# Designing a minibinder against Cas2

The target is the CRISPR-associated endonuclease Cas2 from Micromonosporaceae.

Target sequence: MNRPVLVVYDIVNDRRRAEVRARLGPIADRFQYSGWLVPPEVNLTAARVVADLAAVAGPADRIHGHAPCPDCARRARWLPARQPHRLTRQPGWTAH

Starting binder: MPLLEKIPVEVKSDEDPLSEEKIEEILKKVAEKVKKYGEEQVKENKKIVTIVADVPIITKKGEIIPFLIYLEIDLEGNYTVLVVEHPDEVYEIN

Here is the predicted structure of the unmutated complex.
């Protein structure tokens, strides 16, 4: 039901980029320099996340969001494989 | 200041059904190609580069297994690659 949301972006202006980070930081974990994982417990859609960020974006900025299904999120993998950042929460975790 | 590029990478396979091991092999090869392209972009632009590769793998029977590859390369050549199957559409601005 609830899905994680992967967000990557290219925000060309430093102030807007800082605002985007300030909005994502409380609700998401960074997996790349410009990439964030919104955990499924936050209960947002990819469309909602992208729309909220677009409200502070400029015309040259690019924003990409994807909410993989639960099975796709479990099968997601890092290459080369290391300790993976999980796209779904394990039972018993507390999100902050 | 990072740079985001979106690129398509279509892969046709001569197998059906595709095993998970064959899919992994294909995705590793695509990731290497995307990484090399990303390294060129880092050199050309002097920026951290993020690439979203849209990778449909097409089976011998014509079925599509769609993947996204999220690849990022920094100015020192360190990189991360995340591979995710995406049966649903993505949302983008610009």
């Amino acid at each position: 039901m609830n899905r994680p949301v992967l967000v990557v972006y290219d925000i060309v202006n430093d102030r807007r980029r800082a605002e985007v980070r300030a909005r994502l930081g409380p609700i998401a974990d960074r997996f790349q320099y410009s990439g964030w994982l919104v955990p499924p417990e936050v209960n947002l859609t990819a469309a909602r996340v992208v729309a909220d960020l677009a409200a502070v974006a400029g015309p040259a900025d690019r924003i990409h969001g994807h909410a993989p299904c639960p099975d796709c999120a479990r099968r997601a993998r890092w290459l080369p494989a290391r300790q993976p950042h999980r796209l779904t929460r394990q039972p018993g975790w507390t999100a902050h | 200041m990072p740079l985001l590029e979106k690129i398509p990478v279509e892969v046709k396979s001569d197998e059906d059904p595709l095993s998970e091991e064959k899919i992994e092999e294909i995705l590793k090869k695509v990731a290497e190609k995307v990484k090399k392209y990303g390294e060129e972009q880092v050199k050309e632009n002097k920026k951290i580069v993020t690439i979203v590769a849209d990778v449909p793998i097409i089976t011998k029977k014509g079925e599509i297994i769609p993947f996204l590859i999220y690849l990022e390369i920094d100015l020192e050549g360190n990189y991360t690659v995340l591979v995710v199957e995406h049966p649903d559409e993505v949302y983008e601005i610009n």

All structures and outcomes here are computed predictions, and none has been tested by experiment.

## The binder's ends and strands

How would Met1→Trp/Val52→Leu/Tyr91→Met/Asn94→Arg change the binder's predicted interaction with the target? It would weaken it, so the starting binder remains the working design. Trp1 reaches the target's Arg17 and Leu52 still meets its His64, but the last strand, ending at the binder's tail, gives up contacts. Met91 misses the target's Val50, and Arg94 loses Asn94's hydrogen bond to the target's Asp61 backbone and its packing on Asp61 and Arg62. These losses may outweigh the gain.

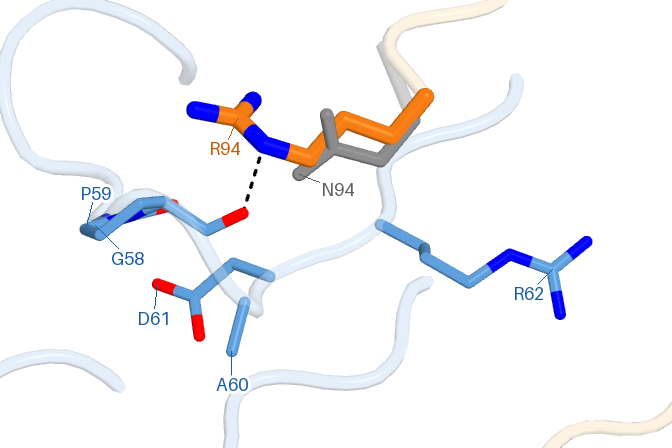
Asn94→Arg beside the target's Pro59, Asp61 and Arg62, with the old side chain gray, the new one orange and target residues blue. Only one of the repeated predictions is pictured each time, with dashes for its possible hydrogen bonds; a bond that most other predictions lack is treated as absent in the text.

Could Pro87→His/Asp88→Gly cost the binder some of its predicted grip? No, the modelled grip tightens, and this variant becomes the working design. Loop residue His87 only grazes the target's Cys69 and Cys72, and Gly88 surrenders a salt bridge to its Arg3. Elsewhere, the binder's Tyr70 gains a hydrogen bond to the target's His66. Removing a rigid proline and adding a flexible glycine may let the neighboring strands settle better.

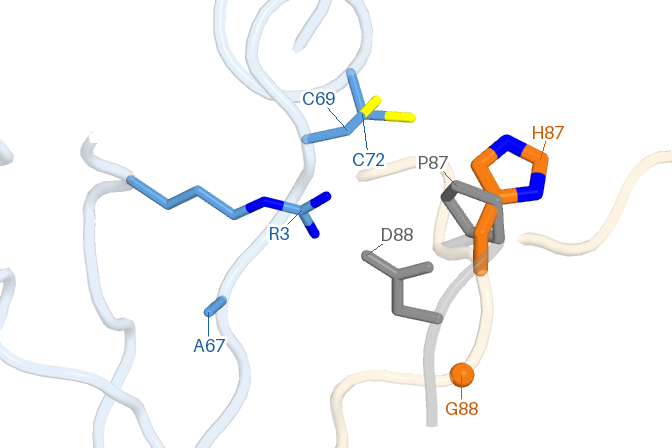
Pro87→His/Asp88→Gly near the target's Arg3, Cys69 and Cys72.

In which direction does Thr50→Ile/Leu82→Tyr shift predicted affinity? Downward. Both strand residues reach something new, Ile50 the target's Ser34 and Tyr82 its Ala76. However, the binder loses Tyr70's hydrogen bond to the target's His66 and Glu89's backbone pairing with its Ala67. The bulkier side chains may disturb how the strands sit.

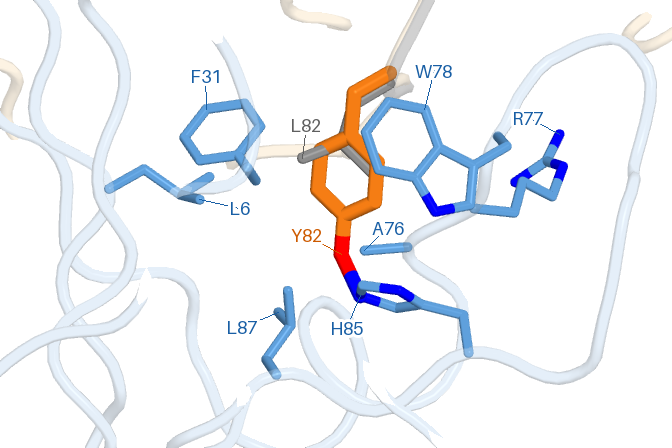
Leu82→Tyr among the target's Leu6, Phe31, Arg77 and Trp78.

How would Leu3→Met/Ile48→Met/Glu72→Thr/Ile93→Arg alter the modelled interaction? It would weaken it. The methionines behave much like their predecessors. The shorter Thr72 bonds to the target's Gln32 but no longer reaches the backbone of Tyr33 and Ser34. In the last strand, Arg93 finds the backbone of the target's Gly58 and Asp61 but leaves its Val50, a nonpolar surface that probably suits isoleucine better.

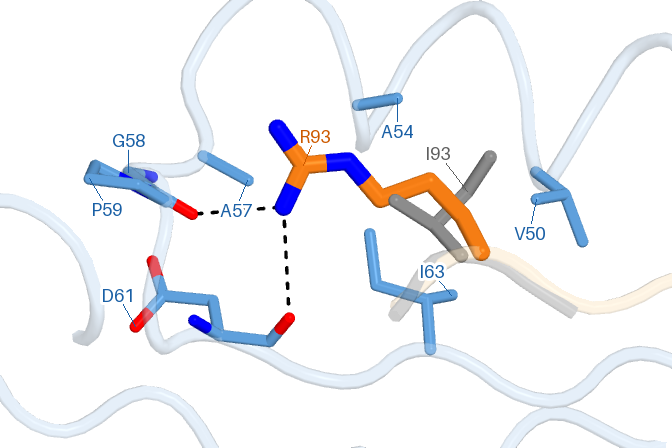
Ile93→Arg beside the target's Val50, Ala54, Gly58 and Asp61.

## Around the target's Asp10 and Tyr33

Could Pro2→Val/Glu72→Gln loosen the predicted hold on the target? No, it is expected to tighten, and both changes enter the working design. Pro2 only brushed the target's Asp10, whereas Val2 lies against its Tyr33 and Ser34. Gln72, in the fourth strand, drops the bond to Ser34 but keeps the one to Tyr33's backbone. Better packing could explain the gain, as could a neutral amide in place of a charge.

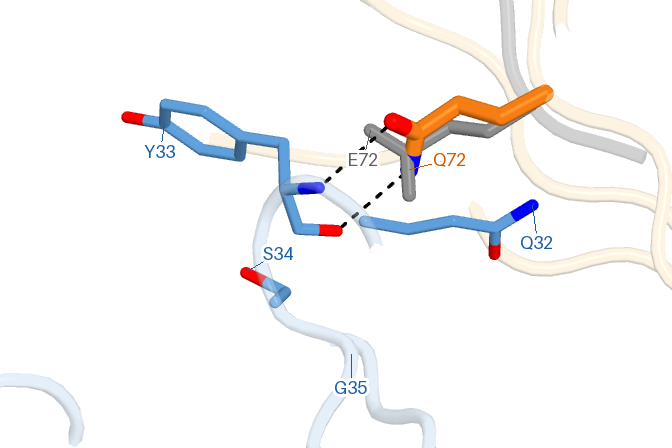
Glu72→Gln against the target's Gln32, Tyr33 and Ser34.

Which way does Leu4→Tyr/Glu89→Asp move the computed affinity? It likely drops. Asp89 adds a salt bridge to the target's Arg3 and a hydrogen bond to its His66. In the first strand, though, Tyr4 loses Leu4's backbone hydrogen bonds to the target's Asp10 and Arg62, and the binder's Thr50 and Val52 lose their packing too. The aromatic ring may fit this site poorly.

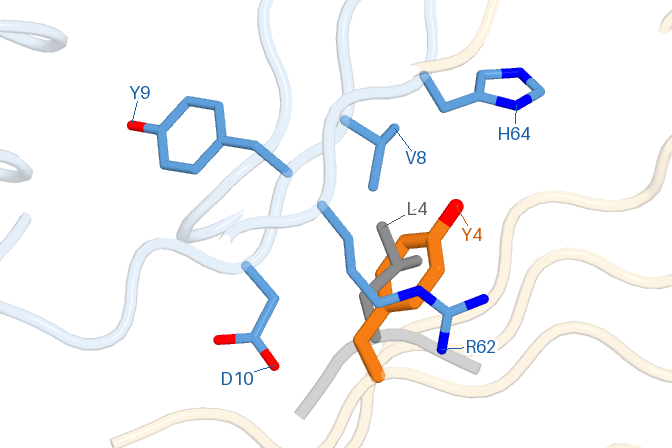
Leu4→Tyr beside the target's Val8, Tyr9, Asp10 and Arg62.

What would Met1→His/Leu27→Trp/Val52→Gln/Asn78→Leu do to predicted binding? It would weaken it greatly. Each new residue adds something: His1 bonds to the target's Asp10, Gln52 bonds to its His64, Trp27 in the helix meets its Arg77 and Leu79, and Leu78 touches its Arg82. Meanwhile the binder's Leu4 and Thr50 lose packing, so the additions may come at the expense of the existing fit.

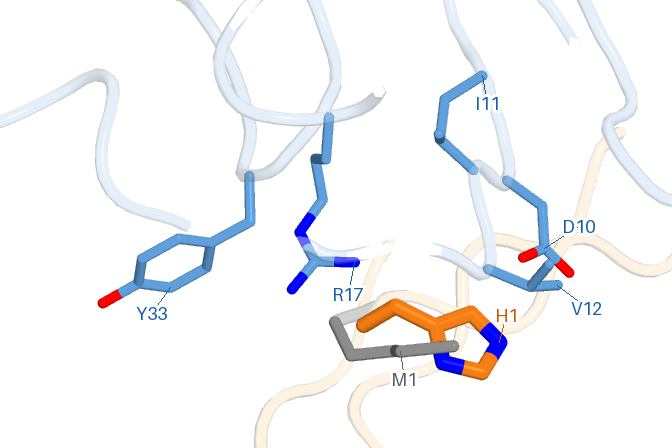
Met1→His near the target's Asp10, Val12 and Arg17.

Could Met1→Gly/Glu92→Thr cost the binder any modelled grip? No, the predicted grip stays about as before, and the working design is kept. Gly1 gives up packing on the target's Val12, and Thr92, in the last strand, gives up a hydrogen bond to its His64. Neither contact seems essential, although the two changes could offset each other.

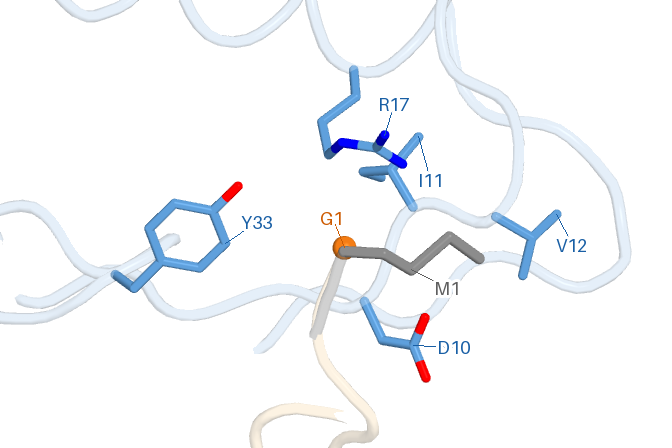
Met1→Gly near the target's Val12 and Arg17.

## The last strands and their connecting loop

In which direction does Met1→Gly/Lys28→Glu/His86→Lys/Tyr91→Val shift predicted affinity? Upward, and the working design takes all four. Gly1, Glu28 and Lys86 touch the target less than their predecessors. Val91, a small residue well suited to strands, keeps tyrosine's packing on the target's Ala46, Ala47 and Val50. Nearby, the binder's His87 now pairs with the target's Cys69 backbone, and Glu89 bonds to its Ala46 backbone. A closer fit along this edge may explain the gain.

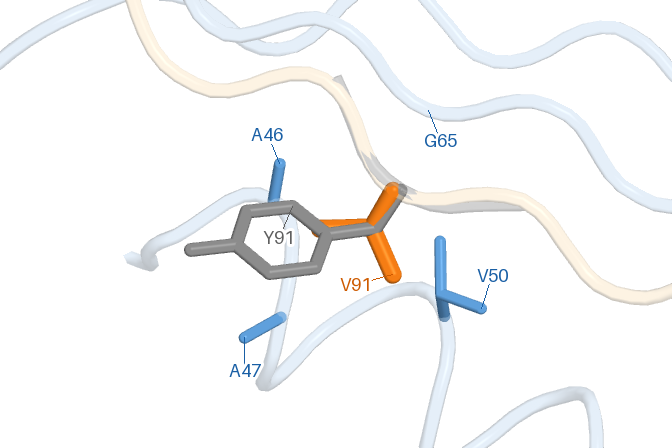
Tyr91→Val against the target's Ala46, Ala47 and Val50.

How would Ile48→Val/Leu68→Asn/Tyr79→Gln/Lys86→Leu change the predicted interaction? It would weaken it sharply. Val48 still meets the target's Tyr33, and position 79 has no lasting contact either way. Leu86 gains packing on the target's His66, while polar Asn68 in the fourth strand largely loses it. These modest shifts do not explain so large a drop.

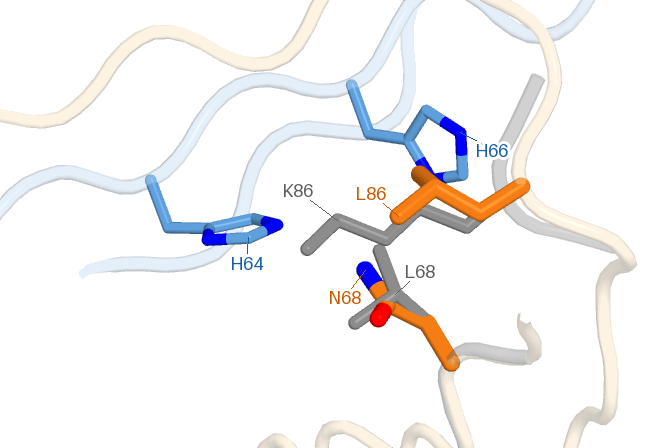
Leu68→Asn/Lys86→Leu beside the target's His64 and His66.

Could Gly1→Lys/Thr50→Ile/Glu85→Ser/Gly88→Met loosen the modelled grip? Yes, it is predicted to loosen severely. The variant cannot be placed reliably on the target, so its contacts are unknown. Serine cannot reproduce Glu85's salt bridge to the target's Arg75, and methionine may crowd the place where Gly88 passes the target's Ala67, Pro68 and Cys69.

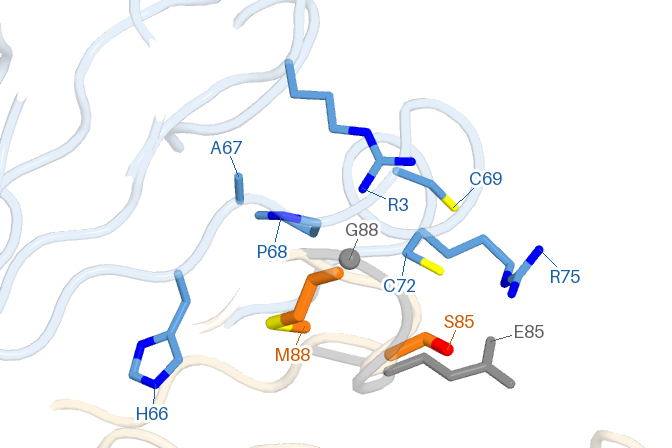
Gly88→Met/Glu85→Ser near the target's Ala67, Pro68, Cys69 and Arg75.

Which way does Gly1→Phe/Leu4→Ile/Glu85→Tyr/Glu92→Ile move predicted affinity? Steeply downward. Phe1 gains packing on the target's Arg17 and Tyr33. Ile4, however, loses the backbone bond to the target's Asp10 and the packing on its Arg62. Tyr85 trades the salt bridge with the target's Arg75 for a hydrogen bond, and Ile92 cannot bond to its His64. Several losses probably add up.

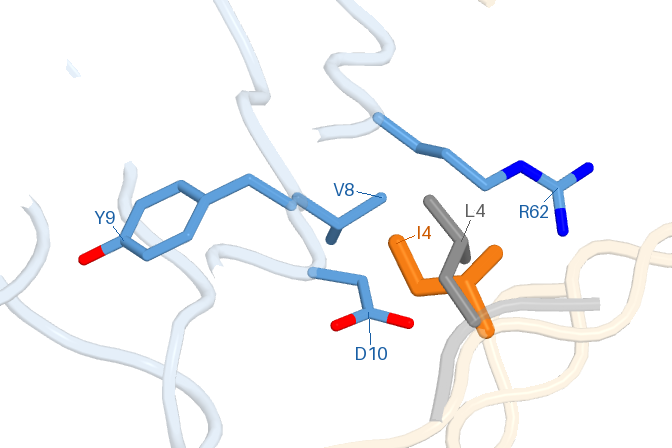
Leu4→Ile beside the target's Val8, Tyr9, Asp10 and Arg62.

What would Glu24→Gln/Gln72→Glu/His87→Gly/Glu92→Asp do to the computed interaction? It would weaken it greatly, and no trustworthy arrangement of the complex emerges. Neutral Gln24 cannot keep the helix's salt bridge to the target's Arg77, and Gly87 has no side chain to lay on its Cys72. Either could contribute, as could the restored charge at 72 or the shorter acid at 92.

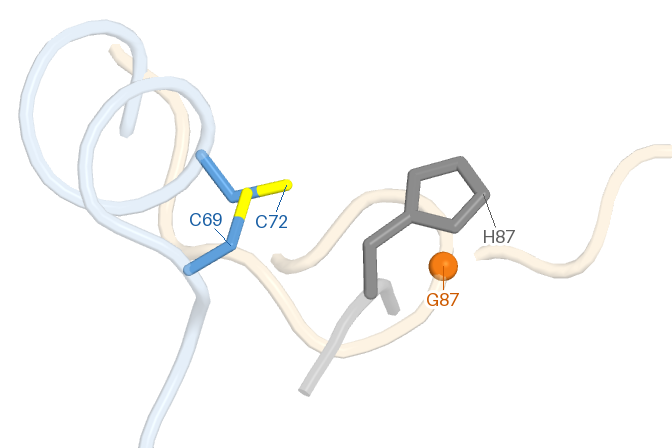
His87→Gly, laid onto the earlier design's pose, near the target's Cys69 and Cys72.

Could Val52→His/Glu89→Leu cost the binder some predicted grip? Yes, a great deal of it. His52 adds a hydrogen bond to the target's His64. Leu89 keeps the backbone pairing with the target's Ala67 but loses glutamate's packing and hydrogen bonds at Ala46 and Ala47. A carboxylate can accept bonds from exposed backbone at the start of a helix, and leucine's inability to do so may matter here.

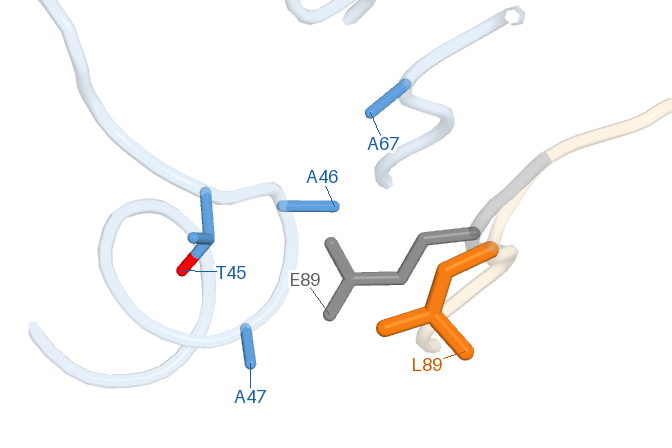
Glu89→Leu near the target's Ala46, Ala47 and Ala67.

## The face over the target's Leu6 and Val8

In which direction does Tyr70→Leu/Leu82→Val shift predicted affinity? Far downward. From the fourth strand, Tyr70 covers the target's Leu6, Val8 and His64 and hydrogen-bonds to His64 and His66. Leu70 retains only Leu6. Val82 touches the target's Phe31 and Trp78 but leaves its Leu6 and Arg77. Shrinking both residues probably leaves this surface poorly filled and the histidines short of a partner.

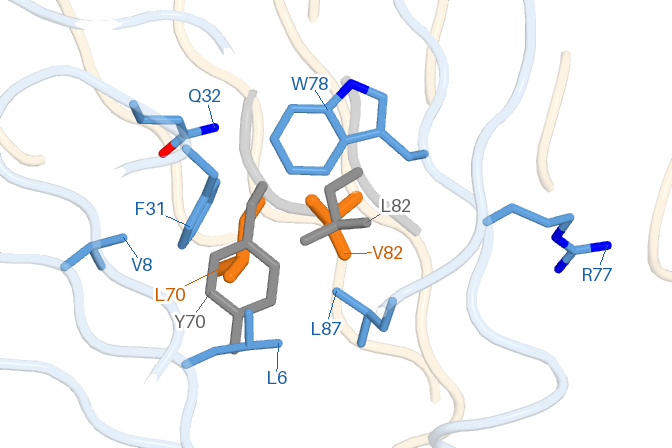
Leu82→Val/Tyr70→Leu beside the target's Leu6, Val8, Phe31 and Trp78.

How would Leu82→Ile/Val90→Ala change predicted binding? It would weaken it. Like valine, Ile82 meets the target's Phe31 but loses Leu6 and Arg77, which suggests that branching next to the backbone fits poorly here. Ala90 in the last strand scarcely reaches the target's His66, and the binder's Tyr70 and Val84 also lose contacts with that histidine.

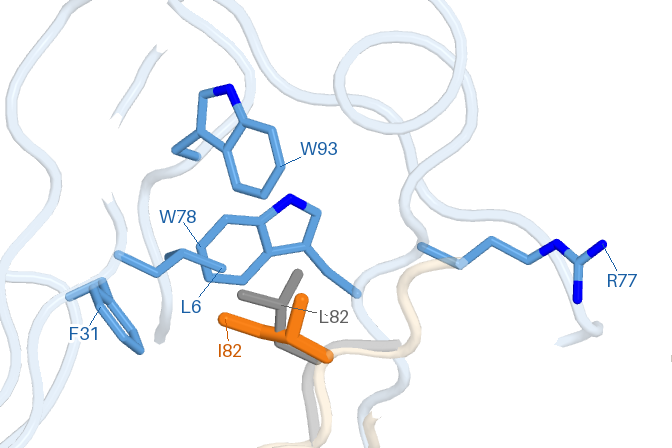
Leu82→Ile among the target's Leu6, Phe31, Arg77 and Trp78.

Could Leu4→Ile/Glu85→Arg loosen the modelled hold? Yes, it is expected to loosen. Ile4 keeps both backbone bonds this time but loses its packing on the target's Arg62. As in the other variants replacing Leu4, the binder's Thr50 and Val52 come away from the target's Val8 and His64. Arg85 also replaces a salt bridge to the target's Arg75 with a like charge, which may repel it.

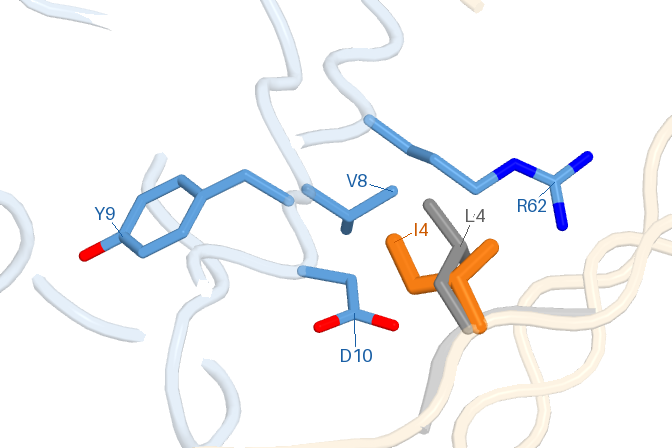
Leu4→Ile against the target's Val8, Tyr9, Asp10 and Arg62.

Which way does Ala31→Phe/Val84→Leu move the computed affinity? It likely falls. Phe31, in the binder's helix, makes no lasting contact with the target. Leu84 meets the same target residues as valine (His66, Pro68 and Ala76), while the binder's Leu82 slips off the target's Arg77. Added bulk may be responsible, but the contacts say little.

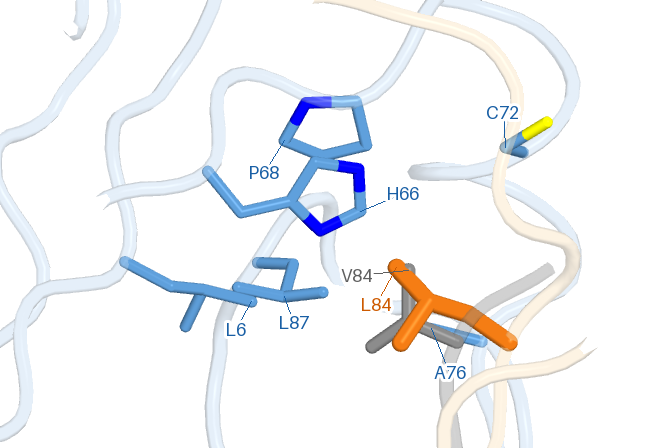
Val84→Leu beside the target's His66, Pro68 and Ala76.

## What the target asks of a binder

The best design carries Met1→Gly/Pro2→Val/Lys28→Glu/Glu72→Gln/His86→Lys/Pro87→His/Asp88→Gly/Tyr91→Val. It is predicted to bind far better than the starting binder, with a confidently modelled interface.

Best design: GVLLEKIPVEVKSDEDPLSEEKIEEILEKVAEKVKKYGEEQVKENKKIVTIVADVPIITKKGEIIPFLIYLQIDLEGNYTVLVVEKHGEVVEIN

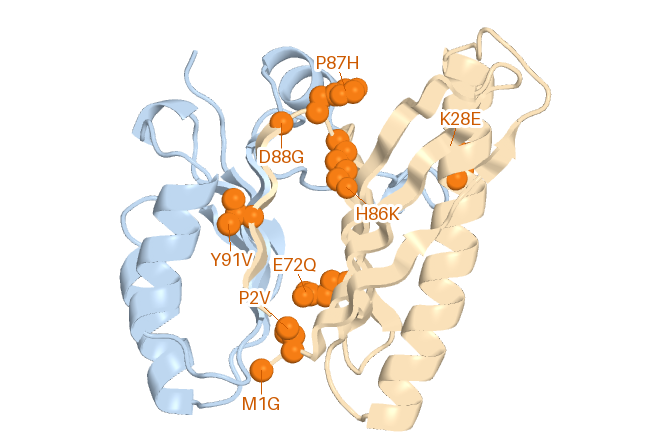
The final complex, with the target pale blue, the binder pale orange and side chains that differ from the start as orange spheres.

Every variant combined changes, so preferences at single positions are inferences. The predictions favor a binder that pairs backbone with the target along two edges: Val81 and Val83 with the target's Leu79 and Arg77, and His87, Glu89, Val91 and Ile93 with its Cys69, Ala67, Gly65 and Ile63.

For packing, they favor leucine at binder positions 4 and 82, valine at 2, 52, 84, 90 and 91, and isoleucine at 93. Tyr70 supplies both a ring and a hydroxyl for the surface around the target's His64 and His66. Glutamates at 24 and 85 suit the target's Arg77 and Arg75, and one at 89 suits the backbone of its Ala46 and Ala47. Gln72 and Asn94 offer neutral hydrogen bonds to target backbone, while glycine suffices at 1 and 88.

The predictions disfavor variants that put aromatic or β-branched residues at 4 or 82, shrink Tyr70, remove the charge from Glu85 or Glu89, or enlarge position 52. New contacts seem to help little when they disturb the strands already lying against the target.